Redesigning a minibinder against a MoaD/ThiS family protein

Our target is a MoaD/ThiS family protein from Thermanaerosceptrum fracticalcis, a relative of the small sulfur carriers with a ubiquitin-like fold.

Target sequence: MGEVREVEVLIEFFPPYRESSGLNVKRVMIDGNATTIEDLLQVLLTDVQSLHKHILLQYPWQQQILIIKNNSPVKEGEIIKDKDHLFFLPPLIGG

The binder is a helical miniprotein of 63 residues. Starting sequence: ELSLEELLEKVARQYVEQYRGDFEERVEEARKRVKENPGKSPPGLFYRFLLEAYEEKLKRLKQ

This is the structural model for those sequences.
């Protein structure tokens, strides 16, 4: 069986990402062999450079973004699947 | 720990406390998003909490 070469992800932006990107939603294509949240963010930030104001790739994304999939926060190690719909929200600071 | 609803409320309120921009524009936008997202979806819950938080903060700043 051949490997999937591309995975399509729909990202829906909430404040502050919505304002800084100027987008409500963005469809992002990632390599089917590189399907972590970190891989997604590398592609996204290349496509939408204004998001560098909020997302710094040298730091863990978990400290910078709350990402919701299927009504639940995504966890470390989440594998993105084709047609996933992700919601980007501001992070929760502190406990 | 926190339910999804509790999490979204905390995130929305925390964001608004740090916000320093044009509150009237944000209130209008939040009202629009609430109308577009009826029910208890993540967008619906978030924007309802956001709207409530913006309205409360705007009231404090005007008094």
């Amino acid at each position: 069986m051949g490997e999937v070469r591309e995975v399509e992800v729909l990202i829906e932006f909430f404040p502050p990402y919505r304002e800084s990107s100027g987008l409500n939603v963005k469809r992002v294509m990632i390599d089917g062999n590189a399907t972590t949240i970190e891989d997604l963010l590398q592609v996204l930030l290349t496509d939408v450079q204004s998001l560098h104001k909020h997302i710094l790739l040298q730091y863990p994304w978990q400290q910078q973004i709350l990402i919701i999939k299927n009504n639940s926060p995504v966890k470390e190690g989440e594998i993105i699947k084709d047609k996933d719909h992700l919601f980007f929200l501001p992070p929760l600071i502190g406990g | 720990e926190l339910s999804l609803e509790e999490l979204l409320e905390k995130v929305a309120r925390q964001y608004v406390e740090q916000y320093r921009g044009d509150f009237e524009e944000r209130v209008e936008e939040a009202r629009k998003r609430v109308k577009e997202n009826p029910g208890k979806s993540p967008p619906g819950l978030f924007y309802r909490f956001l709207l409530e938080a913006y309205e409360e903060k705007l009231k404090r700043l005007k008094q």

The site is largely hydrophobic. Target strands contribute Leu66, Ile68, Phe87 and Leu89, loops supply Phe14, Pro15 and Pro73, and the tail runs through Pro90, Pro91, Leu92 and Ile93. A helix adds Pro16 and the charged pair Arg18 and Glu19. At the outset, the binder's first helix lies along the tail and strands, its second faces the charges, and its third covers target Phe14.

Every structure and every change in binding you will meet here is computed, and none is measured.

Variant 1. We begin with V11S, for which the model predicts improved binding. Binder Val11, in the first helix, packs against target Pro90 and Leu92. Serine trades that packing for a hydrogen bond to the Pro90 backbone. Nearby, binder Leu7 shifts from target Leu66 to Ile68, while binder Arg26 loses its salt bridge to target Glu19. Even a greasy surface has polar backbone atoms, and satisfying one plausibly outweighs the losses. We carry Ser11 forward.

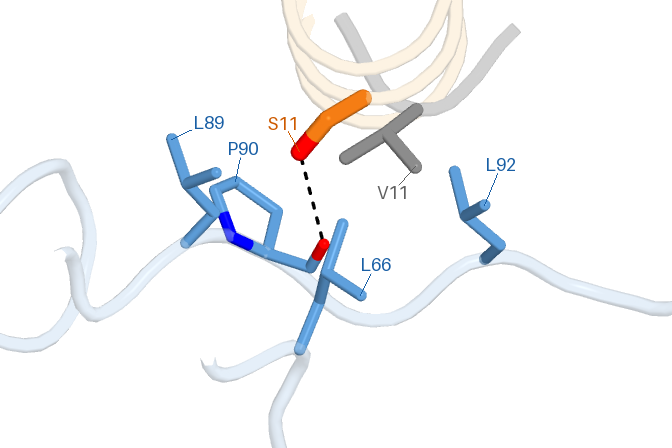
V11S beside target Leu66, Leu89, Pro90 and Leu92, with the old side chain gray, the new one orange and target residues blue. Throughout, dashed lines are the polar contacts of just the one model drawn; the description keeps to bonds found in a majority of the models.

Variant 2. Next to the best design so far, the Y47W variant is predicted to bind about equally well. Binder Tyr47, in the third helix, rests on target Phe14 and Pro15. The larger tryptophan keeps both and reaches target Arg18. However, binder Glu29 loses its salt bridge to that arginine, while Arg26 regains its own to target Glu19. The gains and losses may simply cancel, and tyrosine stays.

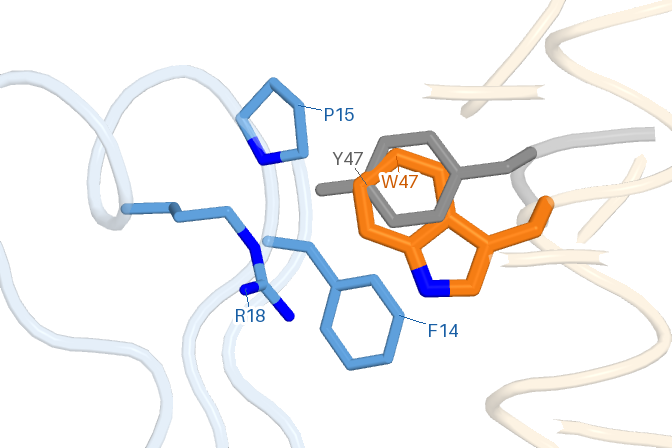
Y47W with target Phe14, Pro15 and Arg18.

Variant 3. With S11G, predicted engagement with the target fades sharply. Glycine has no hydroxyl to offer the backbone of target Pro90, and it only grazes Pro90 and Leu92. Binder Tyr15 also slips off Pro90, though it gains a hydrogen bond to target Glu19. Glycine supplies neither valine's packing nor serine's bond, and it tends to loosen helices, so smallness alone seems insufficient. We keep serine.

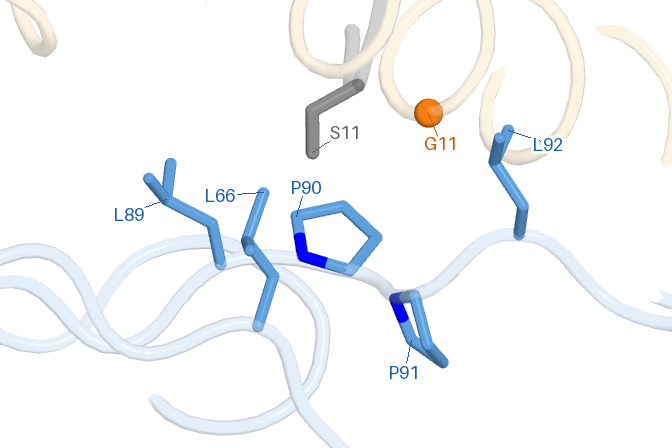
S11G among target Leu66, Leu89, Pro90, Pro91 and Leu92.

Variant 4. For L7F, Q18L, E29W and F46I together, the model predicts severely impaired binding. Beforehand, binder Leu7 packs on target Ile68 and Pro73, Gln18 brushes Ile93, Glu29 pairs with Arg18, and Phe46 covers Phe14, Pro15, Leu89 and Pro90. Afterwards, the model cannot place the binder reliably. Losing the broad ring at 46 or crowding position 7 could be responsible, but we cannot separate the four mutations. None is kept.

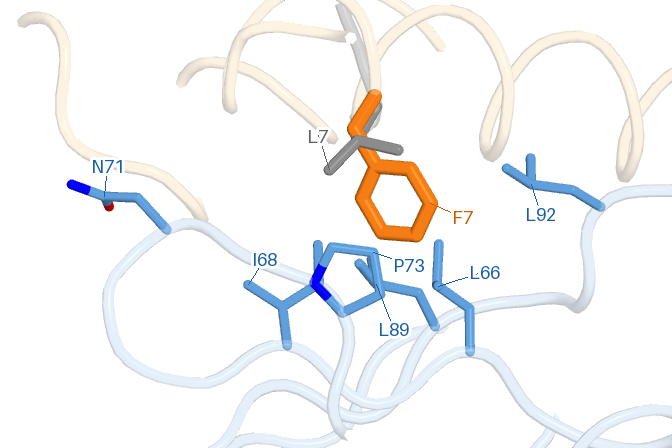
L7F, with the variant laid onto the earlier design's pose, near target Leu66, Ile68, Pro73 and Leu92.

Variant 5. Compared with the best design so far, the variant carrying L7I, K10N, Q18N and Y47F is expected to bind worse. Binder Ile7 holds target Pro73 but lets go of Ile68. Asn10 hardly reaches target Leu92, where lysine had packed. Position 18 stays marginal, and Phe47 preserves the contacts with target Phe14 and Pro15. Binder Gln14 also loses its hydrogen bond to the Ile93 backbone. A looser first helix is a reasonable reading, although no single mutation can be blamed. We discard the set.

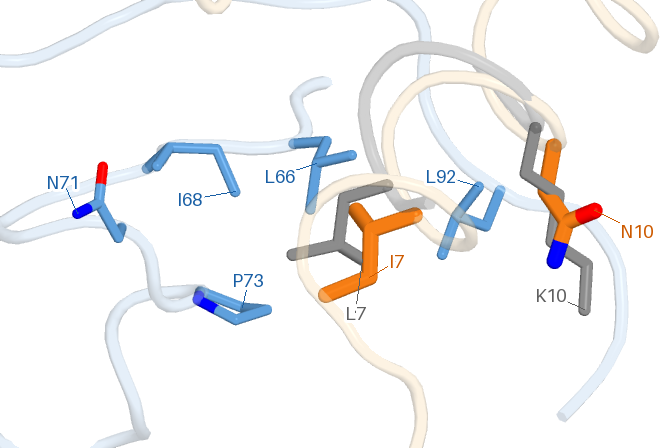
L7I and K10N near target Leu66, Ile68, Pro73 and Leu92.

Variant 6. With Q14N, engagement likely intensifies, according to the model. Binder Gln14, in the first helix, packs on target Leu92 and hydrogen bonds to the Ile93 backbone. Asparagine, one carbon shorter, bonds to the backbones of both Pro91 and Gly94 and packs on Leu92 and Ile93. Binder Leu4 and Leu7 leave target Ile68, but Leu7, Ser11 and Gln18 gain packing along the tail. The shorter amide appears to match the tail's backbone better, and Asn14 joins the design.

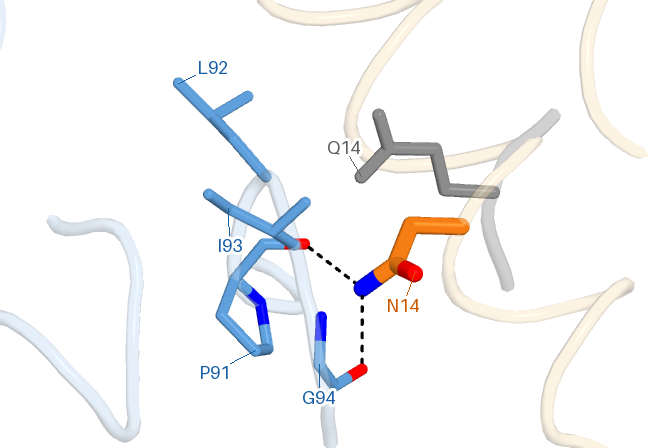
Q14N alongside target Pro91, Leu92, Ile93 and Gly94.

Variant 7. The prediction for P43V is essentially unaltered binding. Binder position 43, in the third helix, packs on target Phe14 as either proline or valine. Binder Leu4 and Leu7 recover target Ile68, while Tyr47 loses Phe14. Either compact nonpolar side chain seems adequate, and proline remains.

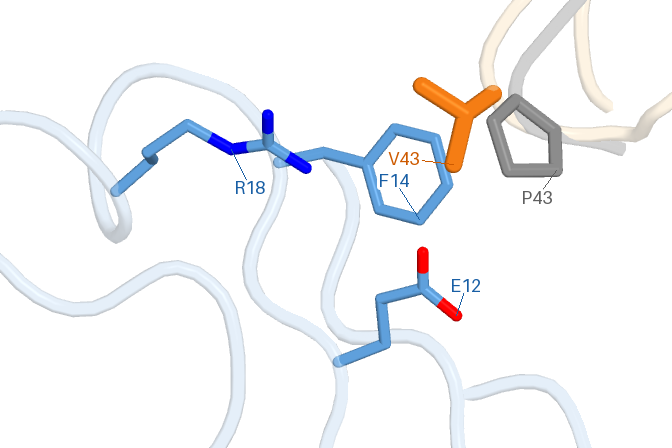
P43V near target Glu12, Phe14 and Arg18.

Variant 8. Against the best design so far, K10M is modelled to bind worse. Binder Lys10 now only skims target Leu92, and methionine does no more. The one change in contacts is that binder Ser11 stops packing on target Pro90, which hardly explains the result. Offering a greasier side chain to a nearby leucine is evidently no guarantee, so lysine stays.

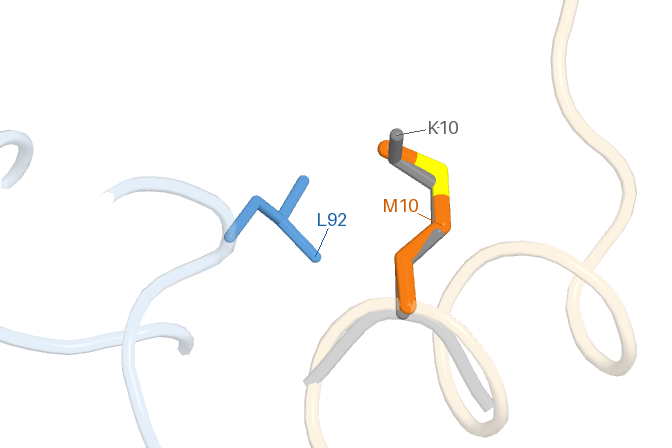
K10M next to target Leu92.

Variant 9. With L7F, Y15L, E29A and Y47K combined, predicted engagement falls steeply, and no trustworthy arrangement of the complex emerges. Before these mutations, binder Leu7 touches target Pro73 and Leu92, and Glu29 sits near the like-charged Glu19. Binder Tyr15 covers Pro15, Pro16 and Pro90, and Tyr47 covers Phe14 and Pro15. Aromatic faces stack well on prolines, so removing two is a plausible cause. But phenylalanine at 7 appears here as in variant 4, and it is equally a suspect. We keep none of them.

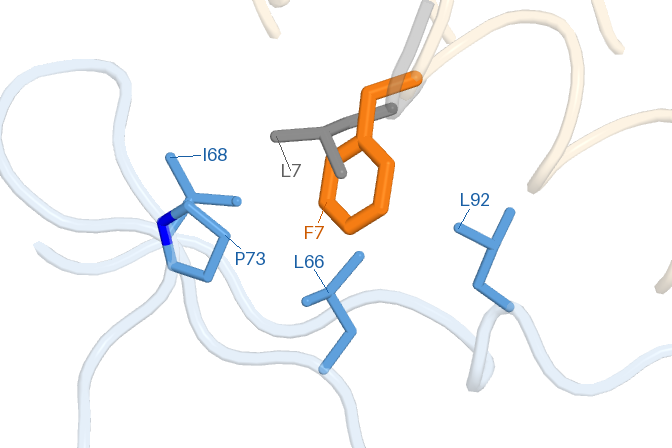
L7F with target Leu66, Ile68, Pro73 and Leu92.

Variant 10. For S11L, the model returns greatly impaired binding. Binder Ser11 both packs on target Pro90 and bonds to its backbone; with leucine, the binder finds no dependable position at all. Consider the series: valine is accommodated, serine is favored, and glycine and leucine fare badly. I infer a tight space that needs a small side chain and rewards a hydrogen bond donor. Serine stays.

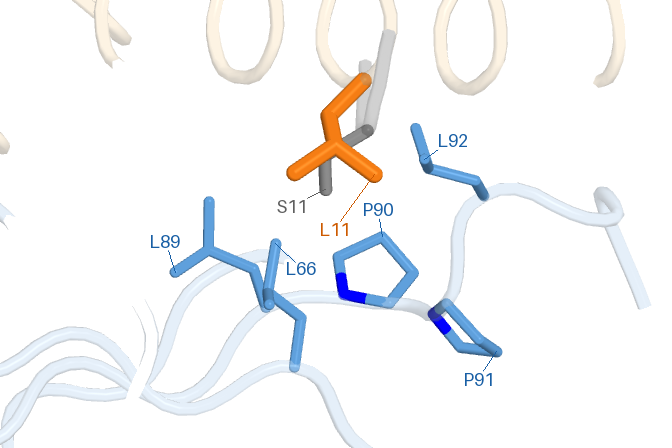
S11L among target Leu66, Leu89, Pro90, Pro91 and Leu92.

Variant 11. Next to the best design so far, the variant with L7M, Q18G, P42V and Y47W is predicted to bind better. Binder Met7 retains leucine's contacts with target Pro73 and Leu92, and Val42 retains proline's with Phe87. Gly18 gives up packing on target Gly94, while Trp47 adds Arg18 to Phe14 and Pro15. Elsewhere, binder Leu4, Lys10 and Pro43 gain packing, and Ser11, Asn14 and Phe46 each lose some. Flexible methionine and a broader ring may let the surfaces settle together. Still, Y47W alone made little difference on an earlier design, so credit belongs to the group. All four go forward.

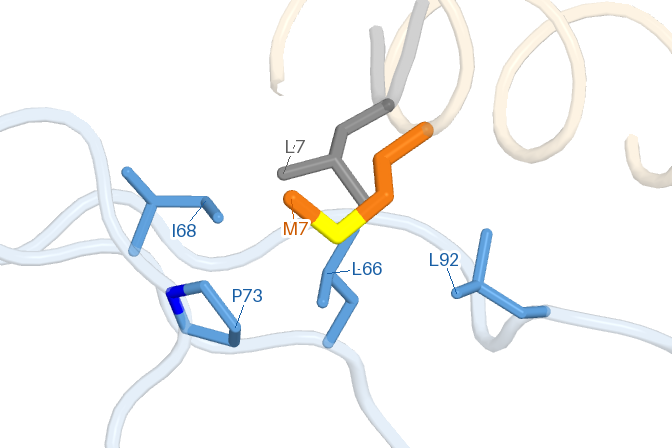
L7M near target Leu66, Ile68, Pro73 and Leu92.

Variant 12. With R33K, modelled engagement remains roughly steady. Binder position 33, in the second helix, keeps a positive charge near target Arg18, so any repulsion presumably persists. The salt bridges from binder Arg26 and Glu29 both disappear, which suggests they contribute little. We retain arginine.

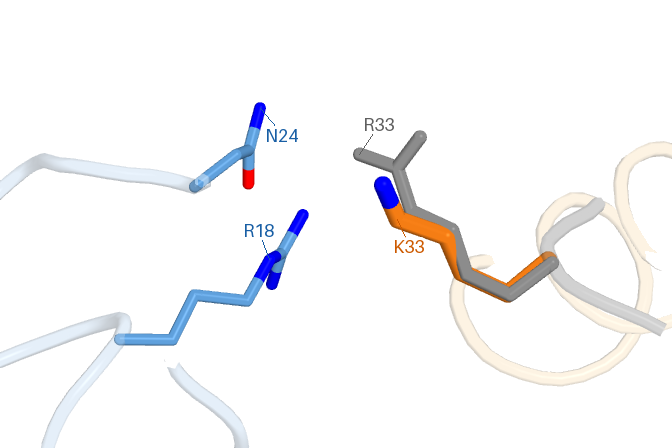
R33K with target Arg18 and Asn24.

Variant 13. For K35E, the model reports practically unchanged binding. This second-helix position of the binder makes no lasting contact with the target as either residue, which probably explains why reversing its charge matters so little. Lysine stays.

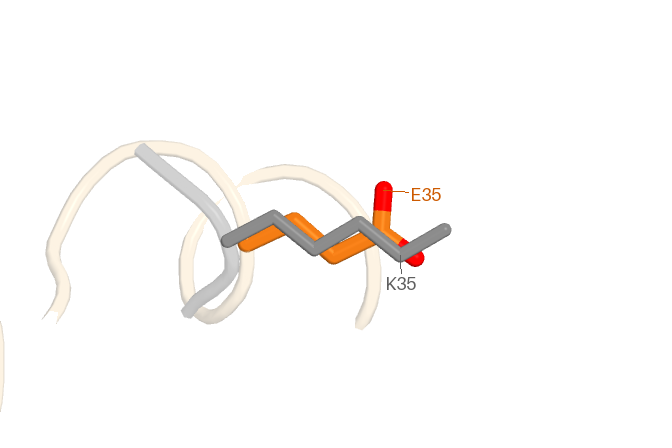
K35E, with no target residue close enough to be drawn.

Variant 14. Beside the best design so far, V42I is expected to bind about as well. In the binder's third helix, both side chains pack on target Phe87. The extra carbon finds no new partner, and we keep valine.

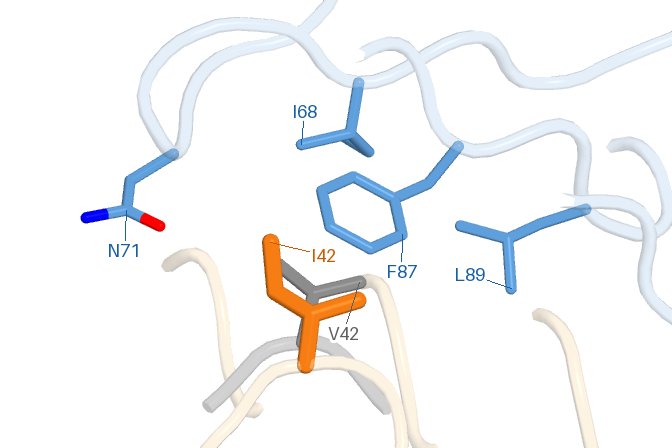
V42I near target Ile68, Asn71, Phe87 and Leu89.

Variant 15. With P43A, predicted engagement holds about level. Binder Pro43 touches target Phe14 and Phe87, whereas alanine reaches only Phe14. That second contact looks dispensable, perhaps because binder Val42 also covers Phe87. Proline remains.

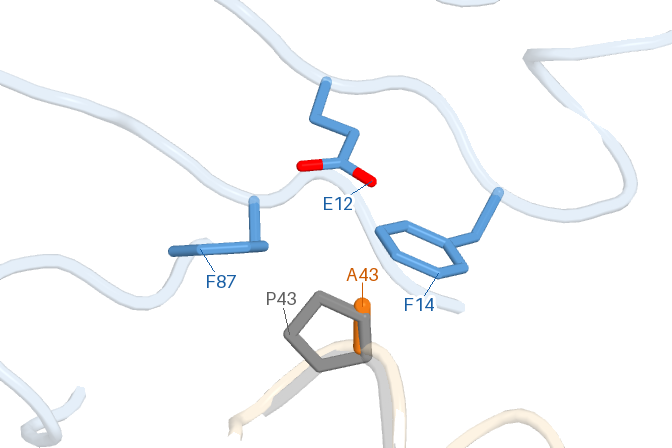
P43A with target Glu12, Phe14 and Phe87.

Variant 16. The computed result for Y15F is little change in binding. In the binder's first helix, phenylalanine packs on target Pro15, Pro16 and Pro90 just as tyrosine does. The ring, then, seems to do the work without the hydroxyl. We keep tyrosine.

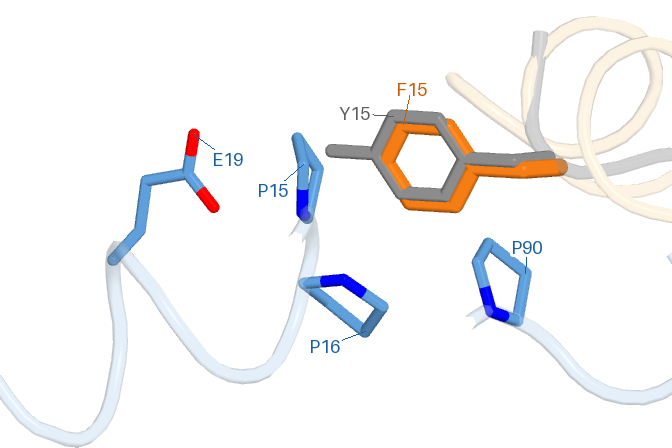
Y15F beside target Pro15, Pro16, Glu19 and Pro90.

Variant 17. Relative to the best design so far, R26K is predicted to bind similarly. Binder Arg26 packs on target Glu19 and forms a salt bridge with it. Lysine keeps the bridge and drops the packing, apparently at little cost. Arginine stays.

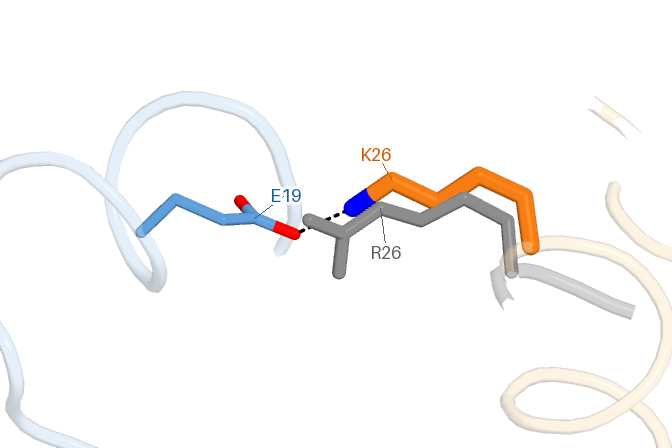
R26K next to target Glu19.

That leaves variant 11 as the best overall, carrying L7M, V11S, Q14N, Q18G, P42V and Y47W. It is predicted to bind far better than the starting design, with a confidently modelled interface.

Final sequence: ELSLEEMLEKSARNYVEGYRGDFEERVEEARKRVKENPGKSVPGLFWRFLLEAYEEKLKRLKQ

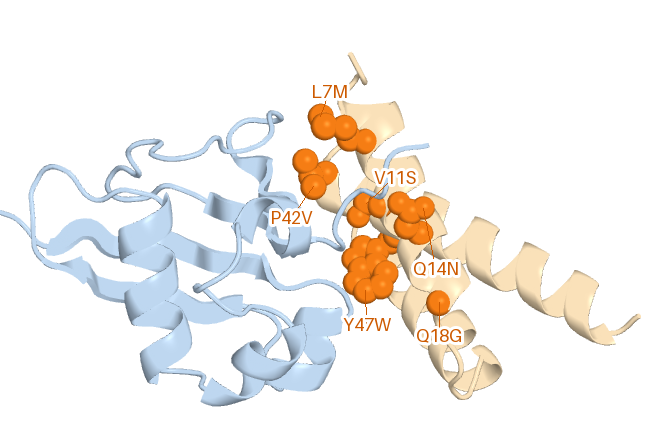
The whole final complex, with the target pale blue, the binder pale orange and side chains that differ from the start as orange spheres.

So what does this target want? Along its tail, the predictions favor short polar side chains that reach the backbone. The clearest case is binder Ser11, bonded to target Pro90. Asn14 also helps when introduced, although its contacts are not among those seen in the final model.

Around these, the predictions favor nonpolar packing. Binder Leu4, Met7 and Leu8 meet target Ile68, Pro73, Leu92 and Leu89. Aromatic rings at binder 15, 46 and 47 cover target Phe14 and the prolines, while compact side chains at 42 and 43 rest on Phe87 and Phe14. At the charged edge, lysine serves about as well as arginine at binder 26 and 33.

The predictions argue against glycine or leucine at binder 11 and against replacing Lys10 with methionine. Be wary, too, of phenylalanine at 7 and of stripping out the aromatic rings, remembering that those mutations were only tested in combination.